Mutations in an antibody Fv directed at an AP2-like integrase N-terminal domain-containing protein

The target was an AP2-like integrase N-terminal domain-containing protein, or a domain of it, with the sequence: MINYGVSSKYSFGEWSHKVYGPFKTKEQAEKWLNTEECDFREREIMSKTAAIKLAGKKAVENAIEV

The starting Fv, with heavy (HC) and light (LC) chains each numbered sequentially, was: VH: QVQLQQSGTELVMPGASVKMSCKASGYTFTYYTIHWVKQRPGQGLEWIGSIYPWNGKTSHNEKFKGKATLTVDESSSTAYMQLSSLTSEDSAVYFCSRPSTLIEETGYWGQGTSVTVSS VL: DIVLTQSPAILSVSPGERVSFSCRASQNIDEYLHWYQQRTNESPRLIIKYAFQSLSGIPSRFSGSGSGTDFTLSINSVESEDIADYYCQQKYSRPFTFGGGTKLELK

This is the structural model for those sequences.
């Protein structure tokens, strides 16, 4: 199972997305979800297809390793 | 179909505790937080807190620390809220909710659990 | 805690009129403000998110505006099915507080 994490912030009328992964295990994804607490950020685990739709193909291809 | 099915009406005595449930179906339970909201008759909505089923991490409105205890059971896809030391101020409808997300536009709410604390 | 003040408490309007609901935050919350509709004996329903973002399934007569501290929900032509309580909620920081609500009723 391959999953990506997306961390998103909404400010000044725009969404900003950072893409993490791919995650190969539940533990990898959980570690990422617990890395930082941020009230005005949304963190979500999603499929590759969903991440591309949300953040773009280039962002997913350059996903940040965790 | 995503559903949040809450447990039924509770009629309870002051000083007692009550534990209500919120059973989730139609989605991956561990991936999304569950929020709890209080609504007293004729009054607005109050955010009680949330729980992330993945790791059981909770966040509470300070007003409800010590009053509300939030837990989950992953195997049954069920979230629970226990209210302790009940008073008349606790008489309300309590909702569970799985809010909308970045990729899922629709949020979901349970039907509510009515708690009446009698004297 | 971030306080959301909704005004007025009650709006009485005739069908077809334009109505506006006010929500003021005690501090800047950018656009992290959401609007909910709650009909009698129902659960709340999200109608506008992030101050102004439309949702599929919500009639186009609903719109939102504002940023920072002052926010408005508008219905450009009220229908009988819009009779409900309306709440704003901020998700800028915990605790995620709600406003006190505005009741919409028809004359």
């Amino acid at each position: 199972m391959i999953n990506y994490g997306v961390s998103s912030k909404y400010s000044f009328g725009e969404w900003s997305h950072k893409v993490y992964g791919p995650f190969k295990t539940k533990e990898q994804a959980e570690k990422w979800l617990n890395t930082e607490e941020c009230d005005f950020r949304e963190r979500e685990i999603m499929s590759k297809t969903a991440a591309i739709k949300l953040a773009g193909k280039k962002a997913v291809e350059n996903a940040i390793e965790v | 179909q995503v559903q949040l099915q809450q447990s039924g009406t509770e009629l309870v005595m002051p000083g007692a505790s009550v534990k209500m449930s919120c059973k989730a179906s139609g989605y991956t339970f561990t991936y999304y937080t569950i929020h709890w909201v209080k609504q007293r008759p004729g009054q607005g909505l109050e955010w009680i807190g949330s729980i992330y089923p993945w790791n059981g991490k909770t966040s509470h409105n300070e007003k409800f620390k010590g009053k509300a205890t939030l837990t989950v059971d992953e195997s049954s896809s069920t979230a629970y809220m226990q209210l302790s030391s009940l008073t008349s101020e606790d008489s309300a409808v309590y909702f569970c909710s799985r809010p909308s997300t970045l990729i899922e536009e629709t949020g979901y709410w349970g039907q509510g659990t009515s708690v009446t604390v009698s004297s | 805690d971030i306080v959301l003040t909704q005004s007025p408490a009650i709006l009485s309007v005739s069908p077809g009129e334009r109505v506006s609901f006010s929500c003021r935050a005690s501090q800047n919350i950018d656009e992290y403000l959401h609007w909910y509709q709650q009909r009698t004996n129902e659960s709340p329903r999200l109608i506008i998110k992030y101050a102004f973002q439309s949702l599929s399934g919500i009639p186009s007569r609903f719109s939102g505006s504002g940023s920072g501290t002052d926010f408005t929900l508008s219905i450009n032509s009220v229908e009988s099915e819009d009779i409900a309580d309306y709440y704003c909620q901020q998700k800028y920081s915990r605790p995620f507080t709600f406003g006190g609500g505005t009741k919409l009723e028809l004359k």

All structures and effects on binding described here came from computation, and none was measured experimentally.

The first variant was LC Y32L, in CDR-L1. The tyrosine lay against target Y10 and F40 and hydrogen-bonded to their backbones. The mutation was predicted to be deleterious. The complex could not be modelled reliably, but leucine lacks both the ring and the hydroxyl that probably suited this site.

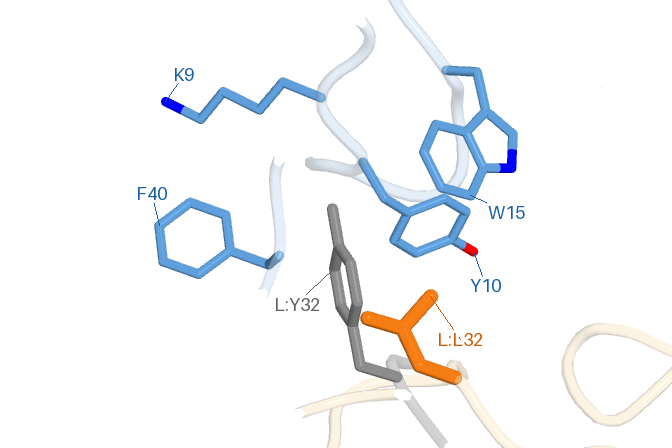
LC Y32L beside target K9, Y10, W15 and F40, with the old side chain gray, the new one orange and target residues blue. Each close-up shows one of several predicted models, with close polar atoms joined by dashes; some don't hold up in repeat predictions, and the text doesn't count them.

HC T106M changed a CDR-H3 threonine that made no consistent contact with the target. The modelled interface deteriorated, and the starting design remained the baseline. No dependable binding geometry emerged, so contacts offered no explanation.

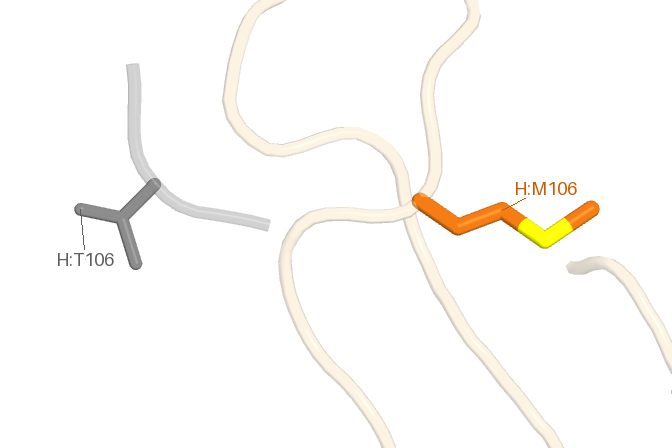
HC T106M laid onto the baseline pose, with no target residue near enough to draw.

In CDR-H1, HC Y31I replaced a tyrosine that only grazed target M1 and N3. This variant was predicted to bind better and became the baseline. The isoleucine rested against target I2, suggesting that a compact aliphatic group fitted beside the target's N-terminus more readily than a loosely engaged ring.

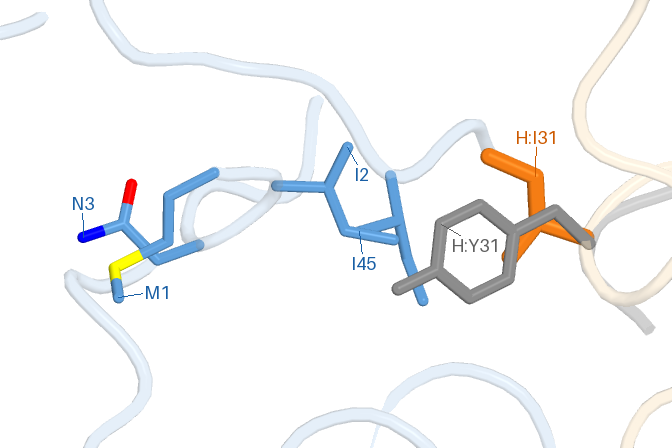
HC Y31I with target M1, I2, N3 and I45.

Next came HC Y32L, at the adjacent tyrosine, which leaned on the target strand residue E44 and hydrogen-bonded to it. The change was expected to reduce affinity and was discarded. The variant's placement was uncertain, although leucine's inability to donate a side-chain hydrogen bond to the carboxylate was a plausible cause.

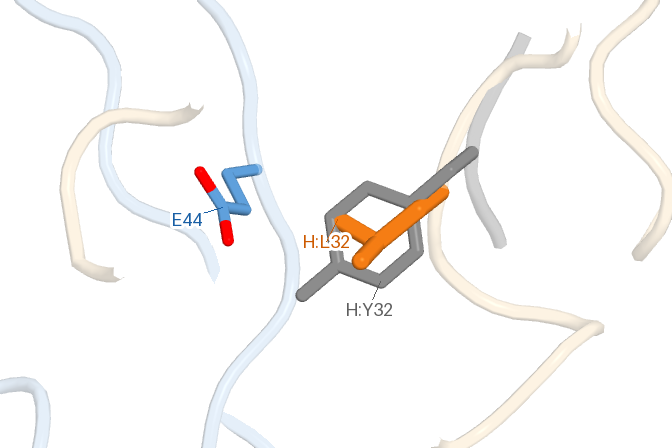
HC Y32L with target E44.

HC N55V, in CDR-H2, removed an asparagine that touched E30 and hydrogen-bonded to N34 on a target helix. The modelled interface improved greatly, and the mutation joined HC Y31I in the baseline. Valine sat against target K26 and E30. Nearby, HC Y52 and W54 gained contact with target I45, and HC K57 with target L33, while HC L102 lost target S8 and E42, and HC I103 lost target E44. Lysine and glutamate have nonpolar stems that a small hydrophobic residue can cover, and this may have let the whole loop settle more closely against the target.

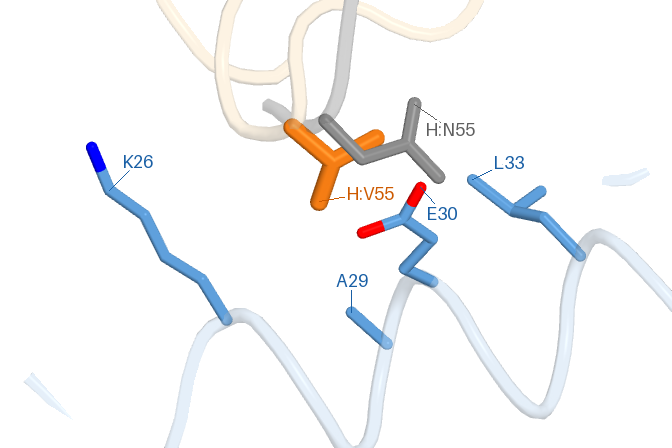
HC N55V with target K26, A29, E30 and L33, the old binder laid onto the new pose.

The neighbouring tryptophan was the site of HC W54E. It spanned target N3, F23, K26, A29 and I45, and its backbone hydrogen-bonded to K26. Predicted binding was far worse, and the tryptophan was retained. The model gave no trustworthy arrangement of the complex. Glutamate presumably could not replace the broad indole surface, and burying a charge in a largely nonpolar patch is costly.

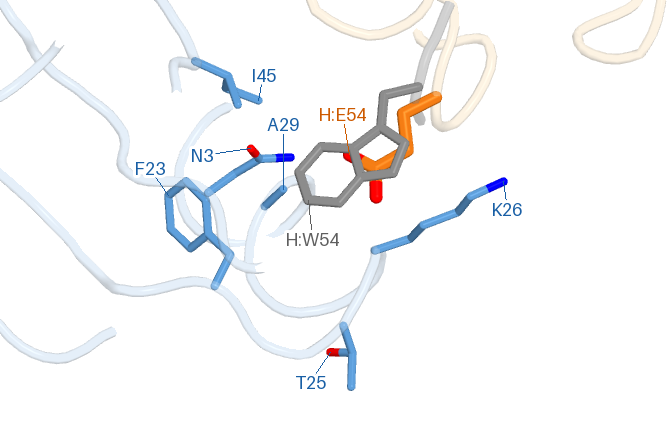
HC W54E laid onto the baseline pose, with target N3, F23, T25, K26, A29 and I45.

LC Y32D returned to the CDR-L1 tyrosine that contacted the side chains and backbones of target Y10 and F40. It was predicted to be strongly deleterious. The aspartate lay close to the like-charged target E42, and LC Q53 lost its packing and hydrogen bond with target Y10, although HC I31 regained target I2. Charge repulsion on top of the loss of the ring would explain a larger penalty than leucine incurred.

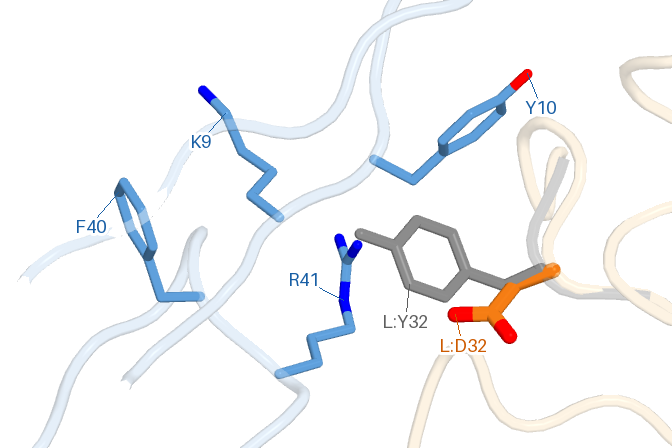
LC Y32D with target K9, Y10, F40 and R41.

In CDR-L3, LC S93R lengthened a serine that just brushed the target loop residue D39. The variant was predicted to bind worse and was set aside. Arginine lay against D39 without forming a salt bridge, while LC R94 gained one with target E37. These contacts did not account for the decline, but a positive charge beside an acidic residue was evidently no guarantee of a gain.

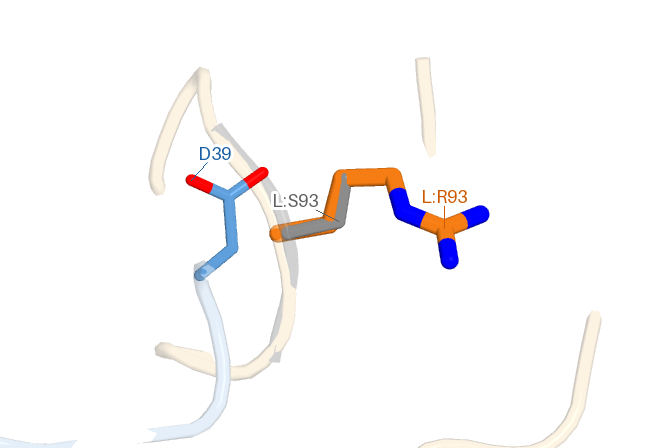
LC S93R with target D39.

HC Y52M altered a CDR-H2 tyrosine that contacted target L33 and I45 and hydrogen-bonded to the I45 backbone. The predicted effect was neutral, so the baseline stood. Methionine kept only the packing against I45, which implied that the ring and its hydrogen bond contributed little on balance.

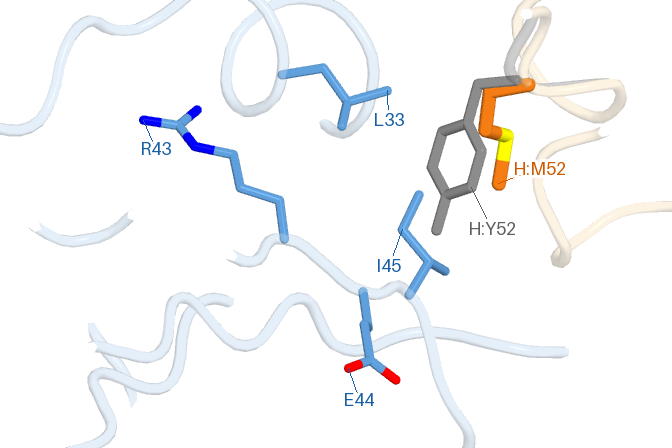
HC Y52M with target L33, R43, E44 and I45.

LC Y92H concerned a CDR-L3 tyrosine that rested on target F40 and shared a backbone-to-backbone hydrogen bond with it. Expected affinity was essentially unchanged, and the mutation was not adopted. Histidine engaged target R41 instead, through packing and through backbone and side-chain hydrogen bonds, apparently trading one set of interactions for another of similar worth.

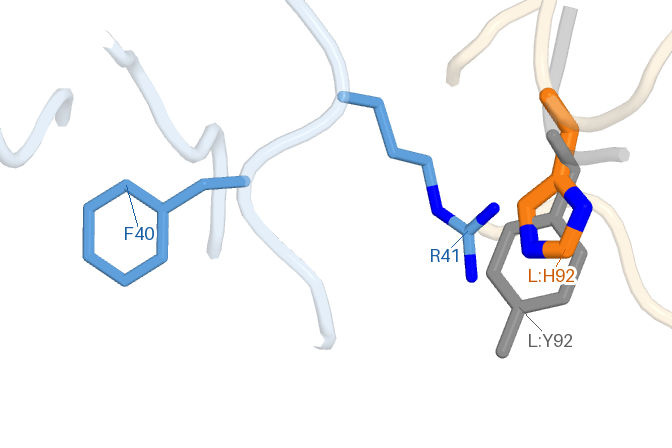
LC Y92H with target F40 and R41.

LC Y92V put a small branched residue in place of the same tyrosine beside target F40. This too was predicted to be neutral and was left out. Valine preserved the backbone hydrogen bond and touched target D39 and F40. Elsewhere, HC W54 gained target T25 but lost its bond to K26, LC D30 reached target F40, LC R94 paired with target E37, and LC Q53 lost packing on target Y10. Tyrosine, histidine and valine all formed a backbone hydrogen bond here, so the main chain probably mattered more than the side chain.

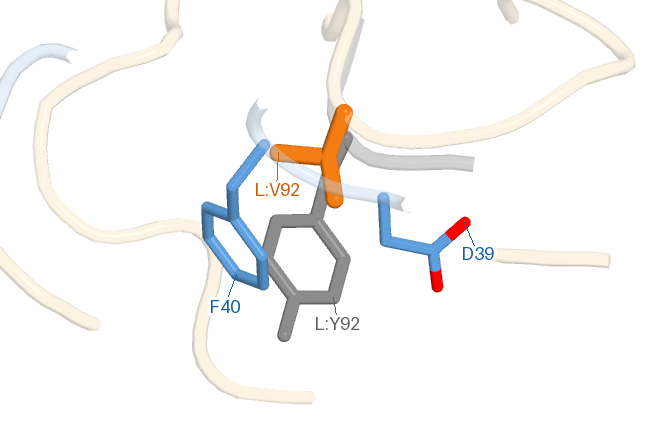
LC Y92V with target D39 and F40.

HC Y52L revisited the tyrosine that lay on target L33 and I45 and bonded to the I45 backbone. The mutation was expected to enhance affinity and was added to the baseline. Yet leucine made only glancing contact with those residues, and target K26 lost both its hydrogen bond to HC W54 and its packing with HC V55. The contacts therefore did not explain the gain. Since methionine was merely tolerated, the shorter, branched leucine may have left the loop better accommodated.

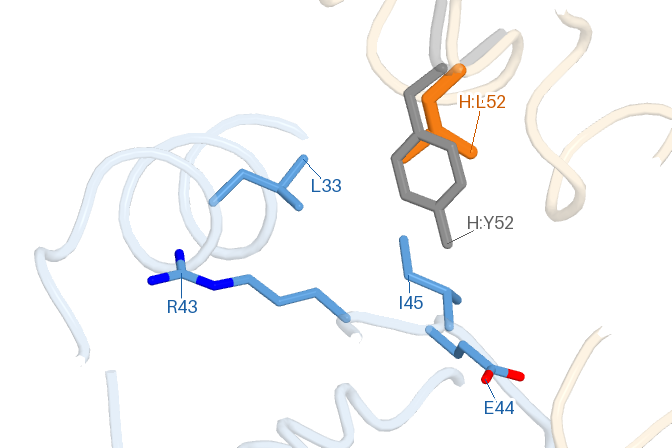
HC Y52L with target L33, R43, E44 and I45.

In CDR-H3, HC T101P replaced a threonine that hydrogen-bonded to target E44. The modelled interface deteriorated, and threonine stayed. Proline only packed against E44, although HC S100 took up a hydrogen bond to that residue and HC L102 regained target S8 and E42. Proline has neither a hydroxyl nor a backbone NH, and it restricts the loop, costs that the new contacts seemingly failed to offset.

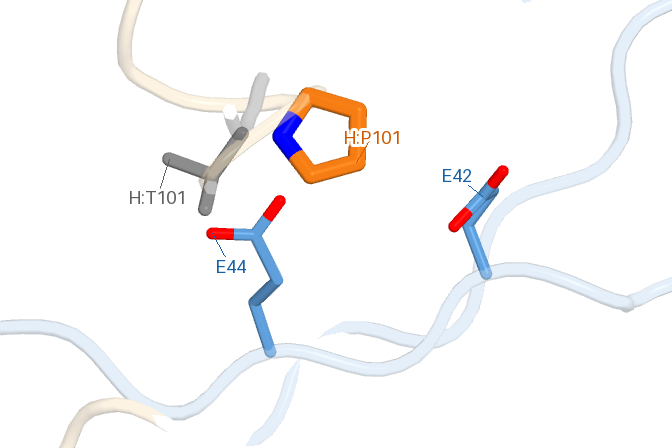
HC T101P with target E42 and E44.

HC T28V exchanged a CDR-H1 threonine that had no persistent target contact. Predicted binding was about the same, and the baseline was kept. Valine likewise stayed clear of the target, as might be expected for a residue of similar size and shape outside the interface.

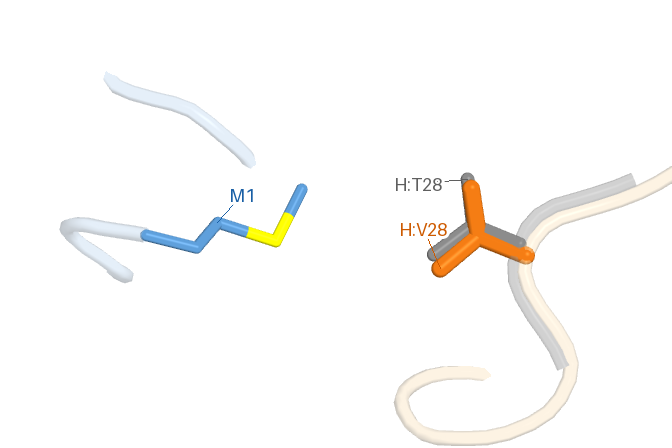
HC T28V with target M1.

LC Y32H substituted the CDR-L1 tyrosine, which in the current baseline lay against target Y10 and R41 and hydrogen-bonded to the Y10 backbone. The variant was predicted to bind worse and was not retained. Histidine kept the hydrogen bond, but its packing shifted to target F40. LC Y92 also moved from target R41 to F40, and HC W54 exchanged target F23 for M1. Together with the leucine and aspartate results, this suggested that the site needed the full size of tyrosine against Y10, and that a hydrogen bond alone was insufficient.

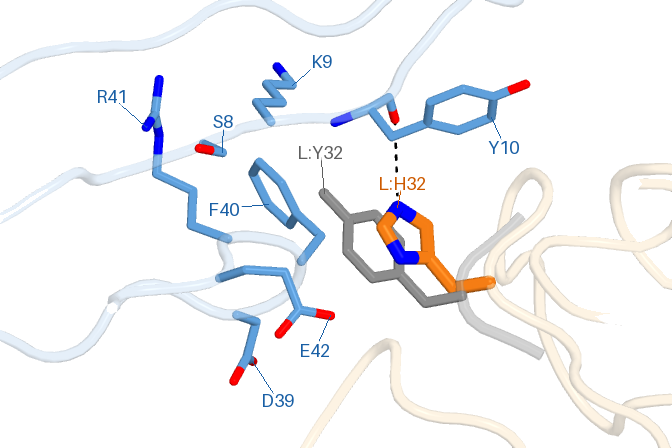
LC Y32H with target S8, K9, Y10, D39, F40, R41 and E42.

The best design carried HC Y31I + Y52L + N55V with an unchanged LC. It was predicted to bind far better than the starting Fv, and its interface was modelled with confidence. Its sequence was: VH: QVQLQQSGTELVMPGASVKMSCKASGYTFTIYTIHWVKQRPGQGLEWIGSILPWVGKTSHNEKFKGKATLTVDESSSTAYMQLSSLTSEDSAVYFCSRPSTLIEETGYWGQGTSVTVSS VL: DIVLTQSPAILSVSPGERVSFSCRASQNIDEYLHWYQQRTNESPRLIIKYAFQSLSGIPSRFSGSGSGTDFTLSINSVESEDIADYYCQQKYSRPFTFGGGTKLELK

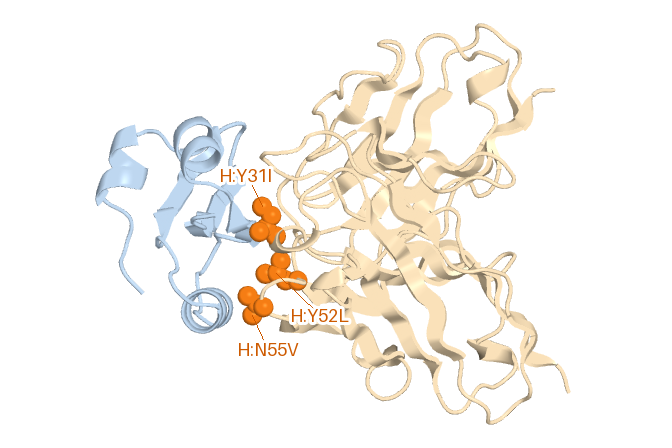
The final complex, with the target pale blue, the binder pale orange and the side chains that differ from the start as orange spheres.

Overall, the predictions favored two aromatic anchors: tryptophan at HC 54, covering the target patch around F23, K26, A29 and I45, and tyrosine at LC 32, against target Y10 and R41. Around the tryptophan they favored compact aliphatic residues. Valine at HC 55, which ended against target E30 and L33, gave the largest predicted gain. Isoleucine at HC 31, finally beside target I45, and leucine at HC 52 also helped.

Target E44 appeared to prefer hydrogen-bond donors, which argued for keeping HC T101 and Y32, although only the threonine showed that bond in the final model. Other contacts were present but untested, including HC L102 with target W15, E44 and L54, HC I103 with target M46 and A50, HC E74 with target K26, and LC Y50 with target Y10, W15 and E42. LC 92 and HC 28 tolerated the substitutions tried. The predictions most strongly disfavored acidic residues at either anchor, and also argued against leucine or histidine at LC 32, leucine at HC 32, proline at HC 101, and longer side chains at the peripheral positions LC 93 and HC 106.